Substitutions in a minibinder against a clan AA aspartic protease

The target is a clan AA aspartic protease from unclassified Ignavibacteriota.

Target sequence: MQTIGRIEKVNLVDLGFLDLDSKIDSGASTSALHAQNIKKVKIDDKYYVIFRMLDKSHPSYEDNDIKLPLYKIKRVKSSNGFTQKRYSIQTRMKLGKKIYRIEFTLTDRKDMKYPILLGTKFLKKKFLIDVSNKFIISSQ

Starting binder sequence: QEEGDDEEVSLLDRADFQIEFLKLNKLSARRRKIAREIVKEAAADSKDPEVQRKYRQIIEILDEQERQ

This is the structural model for those sequences.
């Protein structure tokens, strides 16, 4: 099992986003990606999600939308008891020398320091978390 | 092992995924430059003719987007 730091840099290789900071989040199940204007659309009997990647504060931001096949609709319960829908997508993420197929829920996290959270679904059976260090895998 | 969620992917699966992505999305010049470098590195890692053909297809799609 490989050791992963509490923060790592990743590439979203299909989308063309390099060196994104990712927080390793053992308290979350499904990984999350920061996006805006998230909506579901239907094209030729298939569902897609359209979203704006990141936000204007990020140096990799571009003023254009991305379209990907809808993977799942996730229902999460907020702290006040109301249910929220979240859409997920699959894409490829390079971490270190390996490229993974990964599911991301899309969320508008305006106060988010990191564009990506990597959850336990991705981490389990692959990584041991070193909470004292950053950029262990991504500095290799 | 589990259903293959969040697994390392083969070179062929990477190419197929990229082809489908590019059919849905026109990349900016910045993103196309990044995509070309990624494809070049992946193609150098394999001598499989099917892999080479798929990655050439990706380059053709990127070239078409650039002309638009």
């Amino acid at each position: 099992m490989q050791t992963i730091g509490r923060i790592e840099k990743v590439n979203l290789v299909d989308l063309g986003f390099l060196d994104l900071d990712s927080k390793i989040d053992s308290g979350a199940s499904t990984s999350a990606l920061h996006a805006q204007n998230i909506k579901k659309v239907k094209i030729d009997d298939k569902y897609y999600v359209i979203f704006r990647m990141l936000d204007k504060s990020h140096p990799s931001y571009e003023d254009n939308d991305i379209k990907l096949p809808l993977y799942k609709i996730k229902r999460v319960k907020s702290s006040n008891g109301f249910t929220q829908k979240r859409y997920s997508i699959q894409t490829r993420m390079k971490l270190g020398k390996k490229i993974y197929r990964i599911e991301f829920t899309l969320t508008d996290r305006k106060d988010m320091k990191y564009p990506i959270l990597l959850g336990t679904k991705f981490l389990k059976k692959k990584f041991l978390i070193d909470v004292s260090n950053k950029f262990i895998i991504s500095s290799q | 092992q589990e259903e293959g969620d969040d697994e390392e992917v083969s070179l062929l699966d990477r190419a197929d995924f990229q082809i489908e992505f590019l059919k849905l999305n026109k990349l900016s010049a910045r993103r196309r430059k990044i995509a070309r470098e990624i494809v070049k590195e992946a193609a150098a890692d394999s001598k499989d003719p099917e892999v080479q053909r798929k990655y050439r297809q990706i380059i053709e799609i990127l070239d078409e987007q650039e002309r638009q």

All structures and binding outcomes here are computed predictions, not measurements.

Step 1 changes the binder's E to T at position 2 and E to M at position 7, both in its opening loop. E2 has no steady contact, while E7 shares a backbone hydrogen bond with target R101. Is this pair likely to harm binding?

Prediction: No, it is likely neutral, and the starting design remains the running best. Neither new residue holds a contact, and binder D6 leaves target I102, E103 and F122, suggesting that these loop contacts are dispensable.

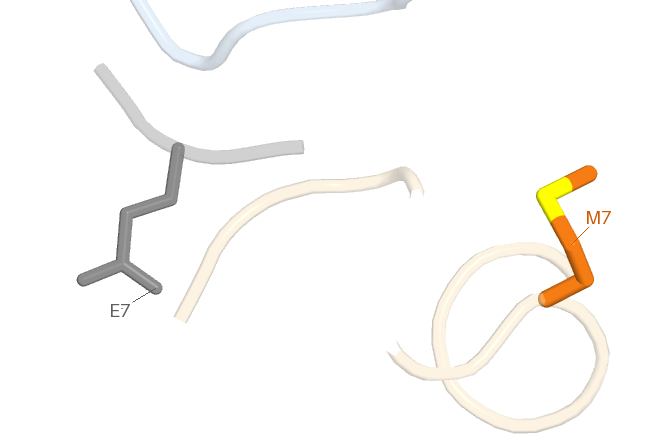
E to M at position 7, old side chain gray and new orange, with no target residue (blue in other close-ups) near enough to draw. Here and below, any dashes link polar atoms that lie close in one sampled model; the text goes by what most predictions agree on, which may be fewer bonds.

Step 2 changes Q to V at position 18, in the binder's first helix, where Q18 hydrogen-bonds to target R92. Does this weaken or strengthen the association?

Prediction: It does neither, so Q18 stays. Valine loses the bond and only grazes target D14, so the bond to R92 probably adds little.

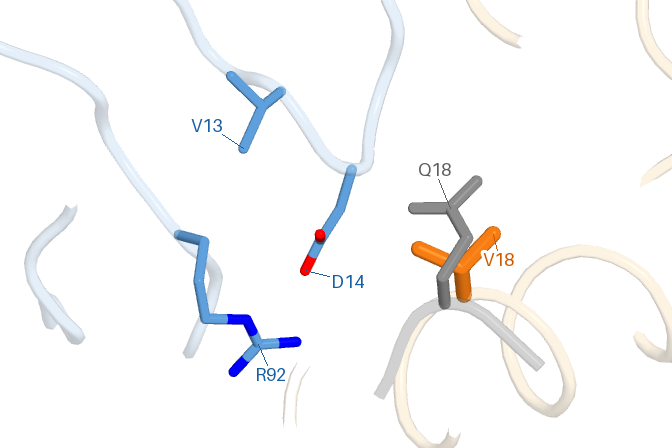
Q to V at position 18, with target V13, D14 and R92.

Step 3 changes D to H at position 5 and F to L at position 17. Binder D5 forms a salt bridge with target K121, and binder F17 rests against target Q90, T91 and R92. Does the pair reduce affinity?

Prediction: No, affinity seems steady, and neither substitution is kept. H5 loses the bridge, while L17 lies against target R92 and R101. A new salt bridge from binder E7 to target R101 may offset the losses.

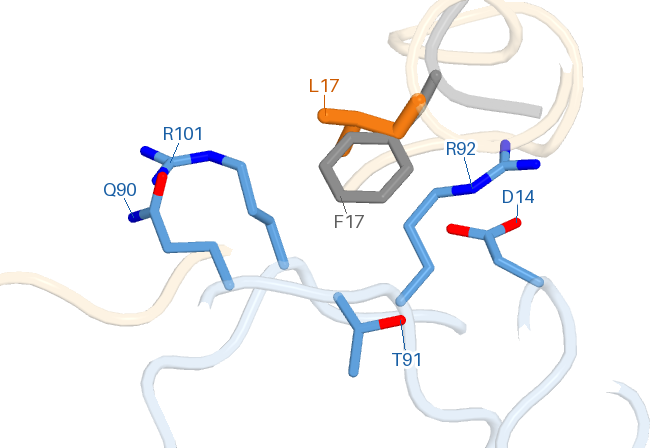
F to L at position 17, with target Q90, T91, R92 and R101.

Step 4 changes D to S at position 5, the partner of target K121, and R to I at position 31, in the second helix. Binder R31 hydrogen-bonds to the backbone of target G16 and S60, lies against target F17 and forms a salt bridge with target E62. Claim: this variant binds better than the running best. Agree or disagree?

Prediction: Disagree; it is expected to bind worse and is dropped. I31 still touches target F17 and E62, but its side chain cannot form polar bonds. S5 also loses its bridge, so either substitution could be responsible.

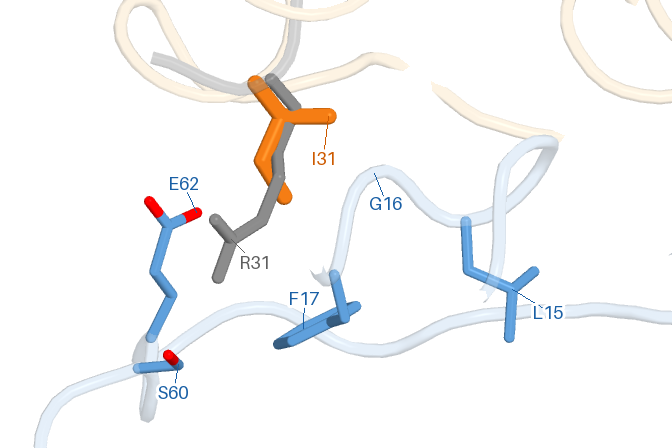
R to I at position 31, with target G16, F17, S60 and E62.

Step 5 changes R to K at position 14 and F to Y at position 21, both in the first helix. R14 contacts target R92 and I99, and F21 nestles among target D14, L15, I66 and L68. Is the pair likely to harm binding?

Prediction: Yes, it is likely harmful and is set aside. K14 keeps only target I99, while Y21 keeps the same neighbors as before. The cost may lie in losing R92 or in placing a hydroxyl in a largely hydrophobic patch.

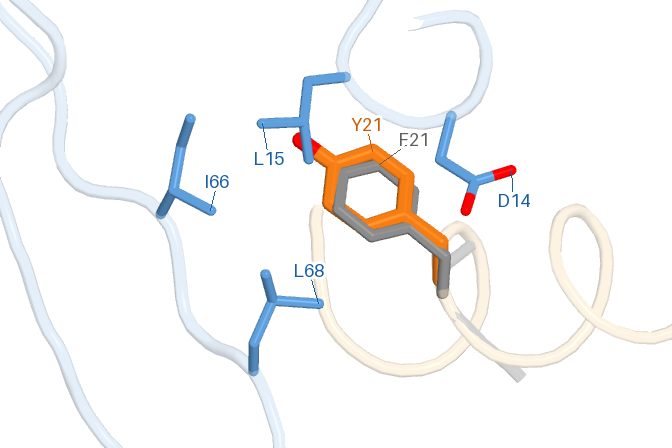
F to Y at position 21, with target D14, L15, I66 and L68.

Step 6 changes L to Q at position 24 and I to L at position 34, one in each helix. L24 touches target Y48 and P69, and I34 touches target G16 and L18. Does this weaken or strengthen the association?

Prediction: It weakens the modelled association, so both original residues stay. Q24 trades target P69 for K67, and L34 loses target G16. Added polarity at one site or altered branching at the other may spoil the fit.

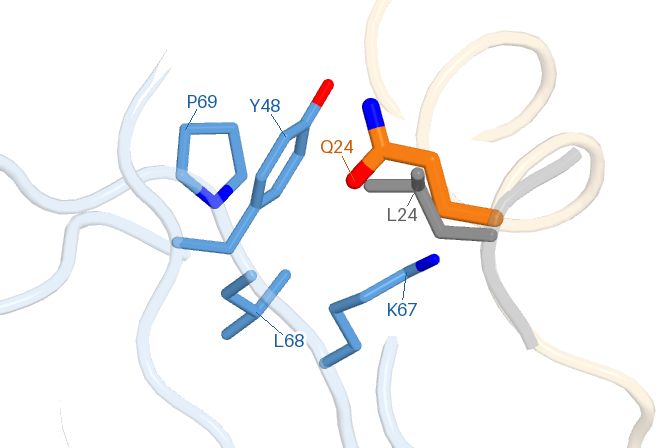
L to Q at position 24, with target Y48, K67, L68 and P69.

Step 7 changes D to L at position 5 and E to M at position 37. D5 pairs with target K121, while E37, in the second helix, has no steady contact. Do these substitutions reduce affinity?

Prediction: No, affinity seems to increase, and this becomes the running best. L5 brushes target R101 and K121, M37 brushes target L18, and binder D6 takes over the bridge to K121. Adding nonpolar surface while preserving a bridge may help, but neither substitution can be credited alone.

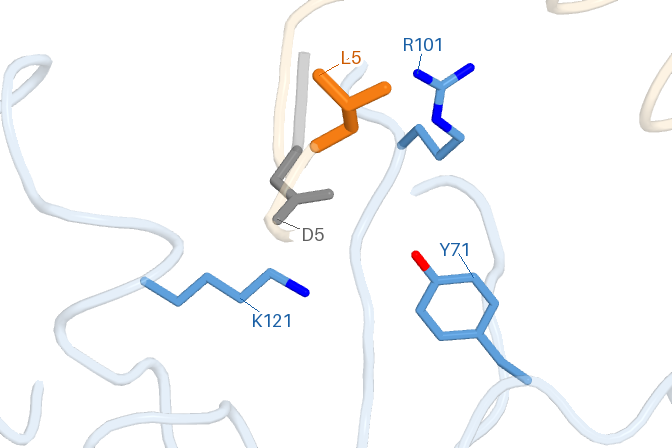
D to L at position 5, with target Y71, R101 and K121.

Step 8 changes A to V at position 35, a second-helix site with no steady target contact. Claim: this variant is a better binder than the running best. Agree or disagree?

Prediction: Agree, it is expected to bind better, and V35 is carried forward. It lightly touches target V13 through G16, and binder Q18 now hydrogen-bonds to the backbone of target D14. The larger side chain may fill a gap and settle both helices against this stretch.

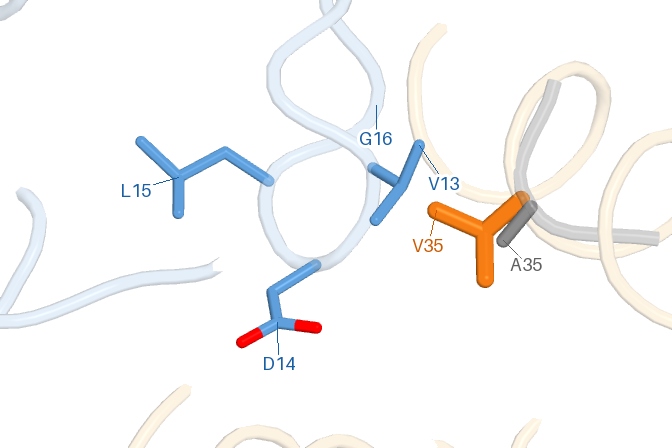
A to V at position 35, with target V13, D14, L15 and G16.

Step 9 changes Q to T at position 18, where glutamine now rests against target D14 and bonds to its backbone. Is this likely to harm binding?

Prediction: Yes, it is likely harmful, so Q18 remains. T18 also hydrogen-bonds to target D14, but loses the backbone bond and the close packing. Threonine is probably too short to reproduce that fit.

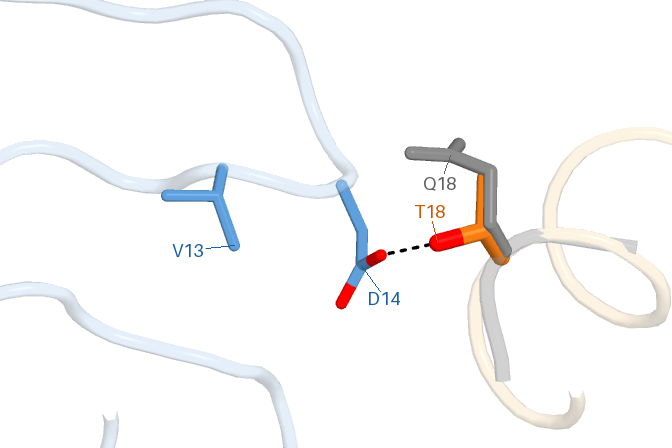
Q to T at position 18, with target V13 and D14.

Step 10 changes E to L at position 2 and R to S at position 31. E2 now forms salt bridges with target K72 and K121, and R31 holds target G16, F17, S60 and E62. Does the association weaken or strengthen?

Prediction: It is computed to weaken, and the variant is dropped. L2 has no steady contact, and S31 only skims the surface. Both sites lose salt bridges, so both may contribute.

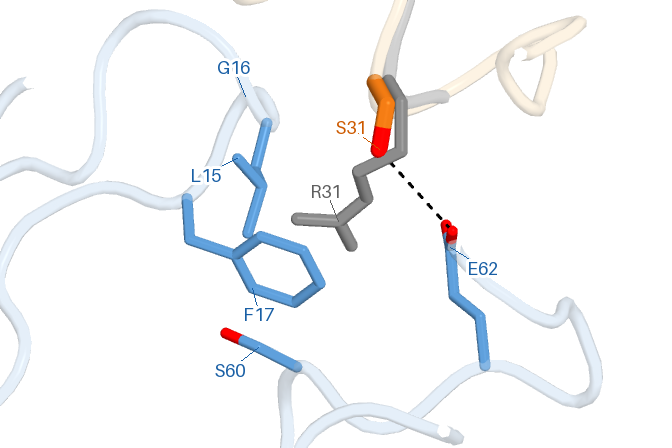
R to S at position 31, with target G16, F17, S60 and E62.

Step 11 changes E to G at position 7, which in the running best only brushes target I99, Y100 and R101. Does this reduce affinity?

Prediction: No, affinity seems unchanged, and E7 stays. G7 makes a backbone hydrogen bond with target R101. As with methionine earlier, the side chain here appears to matter little.

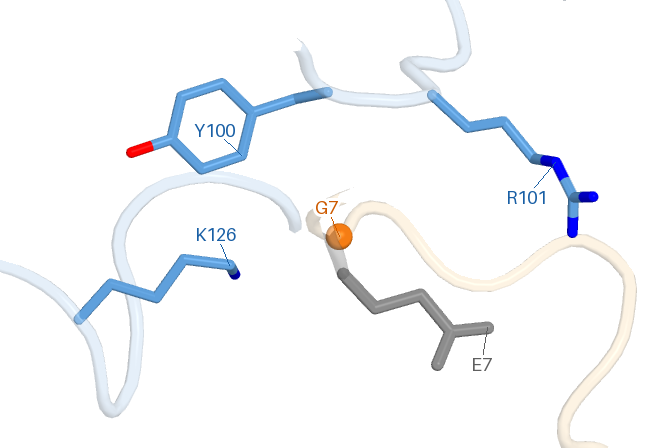
E to G at position 7, with target Y100, R101 and K126.

Step 12 changes Q to D at position 18 and K to R at position 26. Q18 bonds to target D14, while K26, in the loop between the helices, grazes target N64. Claim: this variant outperforms the running best. Agree or disagree?

Prediction: Disagree; predicted binding is worse, and neither substitution is kept. R26 makes the same faint contact, but D18 puts a negative charge beside target D14. Repulsion and the lost bond are plausible causes, though the substitutions are not tested separately.

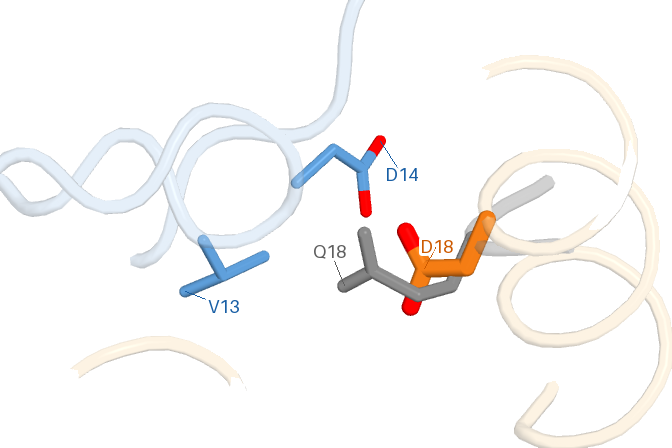
Q to D at position 18, with target V13 and D14.

Step 13 changes R to I at position 31 and I to Q at position 34. R31 bonds to target G16, S60 and E62, and I34 covers target G16 and L18. Is the pair likely to harm binding?

Prediction: Yes, it is likely very harmful, and the running best stands. I31 loses arginine's polar bonds, and Q34 brings a polar group near target L18. New bonds from Q34 to the backbone of target G16 and from binder R30 to target E62 apparently cannot compensate.

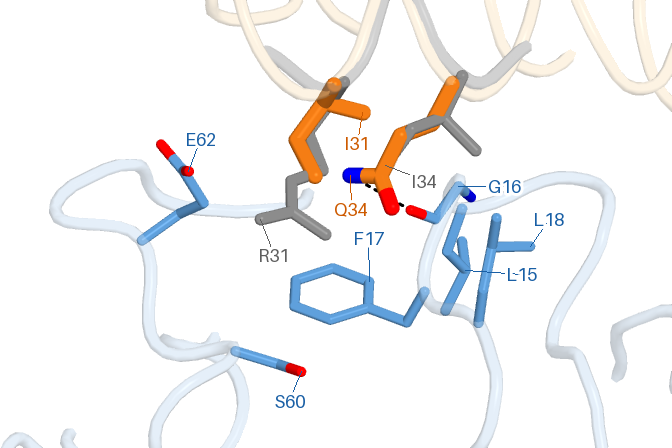
R to I at position 31 and I to Q at position 34, with target G16, F17, L18, S60 and E62.

Step 14 changes F to Q at position 17, where the binder's ring now lies against target R92 and R101. Does this weaken or strengthen the association?

Prediction: It does neither, and the substitution is not adopted. Q17 keeps contact with target R92 alone, which suggests that an aromatic ring is unnecessary here.

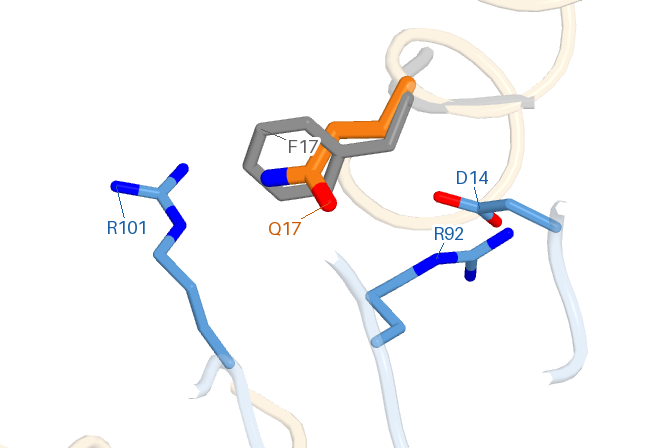
F to Q at position 17, with target D14, R92 and R101.

Step 15 changes Q to V at position 1 and R to H at position 31. Q1 scarcely reaches target K72, while R31 bonds to target G16, S60 and E62. Does the pair reduce affinity?

Prediction: Yes, affinity seems to fall sharply, and the variant is discarded. V1 has no steady contact, and H31 touches target F17 and E62 without arginine's bonds. Histidine, shorter and mostly uncharged, is the likelier cause, though it is not tested alone.

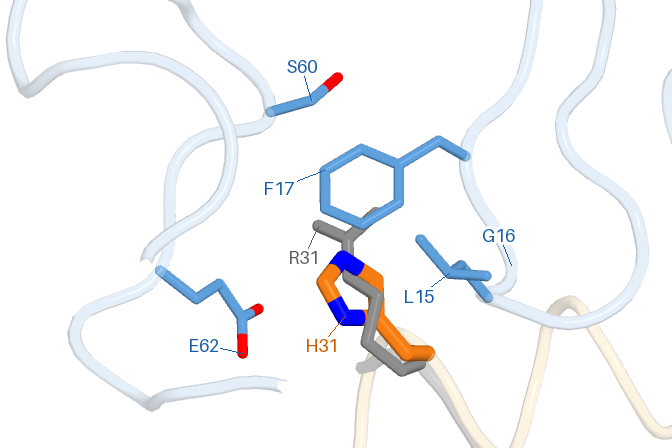
R to H at position 31, with target G16, F17, S60 and E62.

Step 16 changes D to N at position 6 and F to Q at position 17. Binder D6 touches target F122 and forms a salt bridge with target K126, while binder F17 meets target R92 and R101. Claim: this variant binds better than the running best. Agree or disagree?

Prediction: Agree, modelled binding improves, and both substitutions are kept. N6 stays against target F122 and makes hydrogen bonds involving backbone atoms with target R101, K121 and K126. Q17 hydrogen-bonds to target R92, and binder E2 and E3 engage target R101. Since Q17 alone is neutral, the gain probably comes from N6 reseating the loop, by itself or together with Q17.

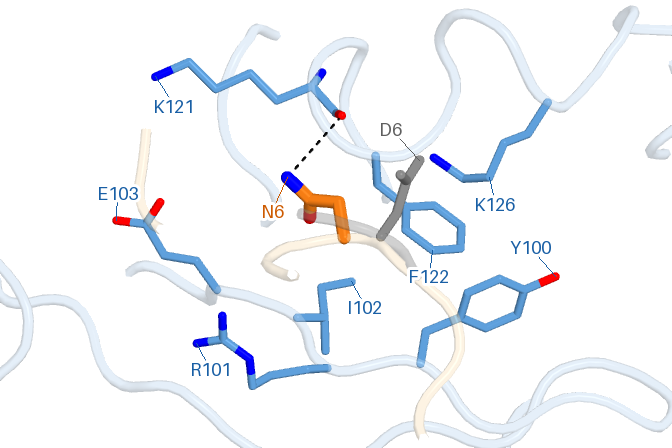
D to N at position 6, with target R101, K121, F122 and K126.

The overall best design carries L5, N6, Q17, V35 and M37, and is predicted to bind far better than the start.

Final binder sequence: QEEGLNEEVSLLDRADQQIEFLKLNKLSARRRKIVRMIVKEAAADSKDPEVQRKYRQIIEILDEQERQ

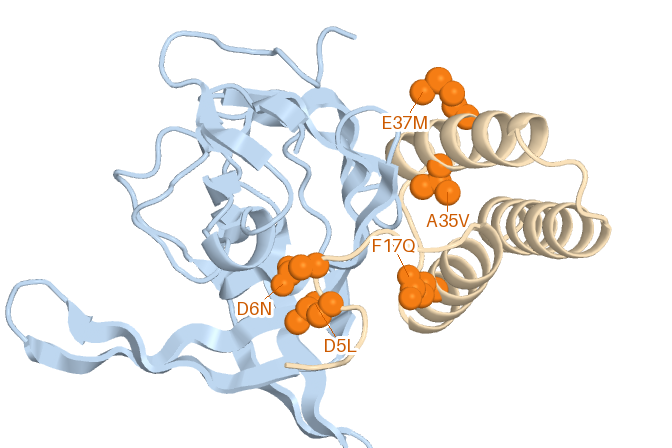
The final complex, with the target pale blue, the binder pale orange and side chains that differ from the start as orange spheres.

For this target, the predictions favor arginine at binder position 31, long and charged enough to reach both the backbone of target G16 and the side chain of E62. They favor hydrophobic F21, L24 and I34 against the target patches around L68, Y48 and L18, respectively, although the evidence for all four positions comes from paired substitutions. Single substitutions support valine at position 35 and, once it is present, glutamine at 18 to reach the backbone of target D14.

In the binder's opening loop, the predictions favor N6 and backbone bonding along the target strand at I99 and R101, while L5 and M37 are supported only as a pair. Positions 7 and 17 appear tolerant. The predictions argue against shorter, uncharged residues at 31, short or acidic ones at 18 alongside V35, and added polarity at 21, 24 or 34.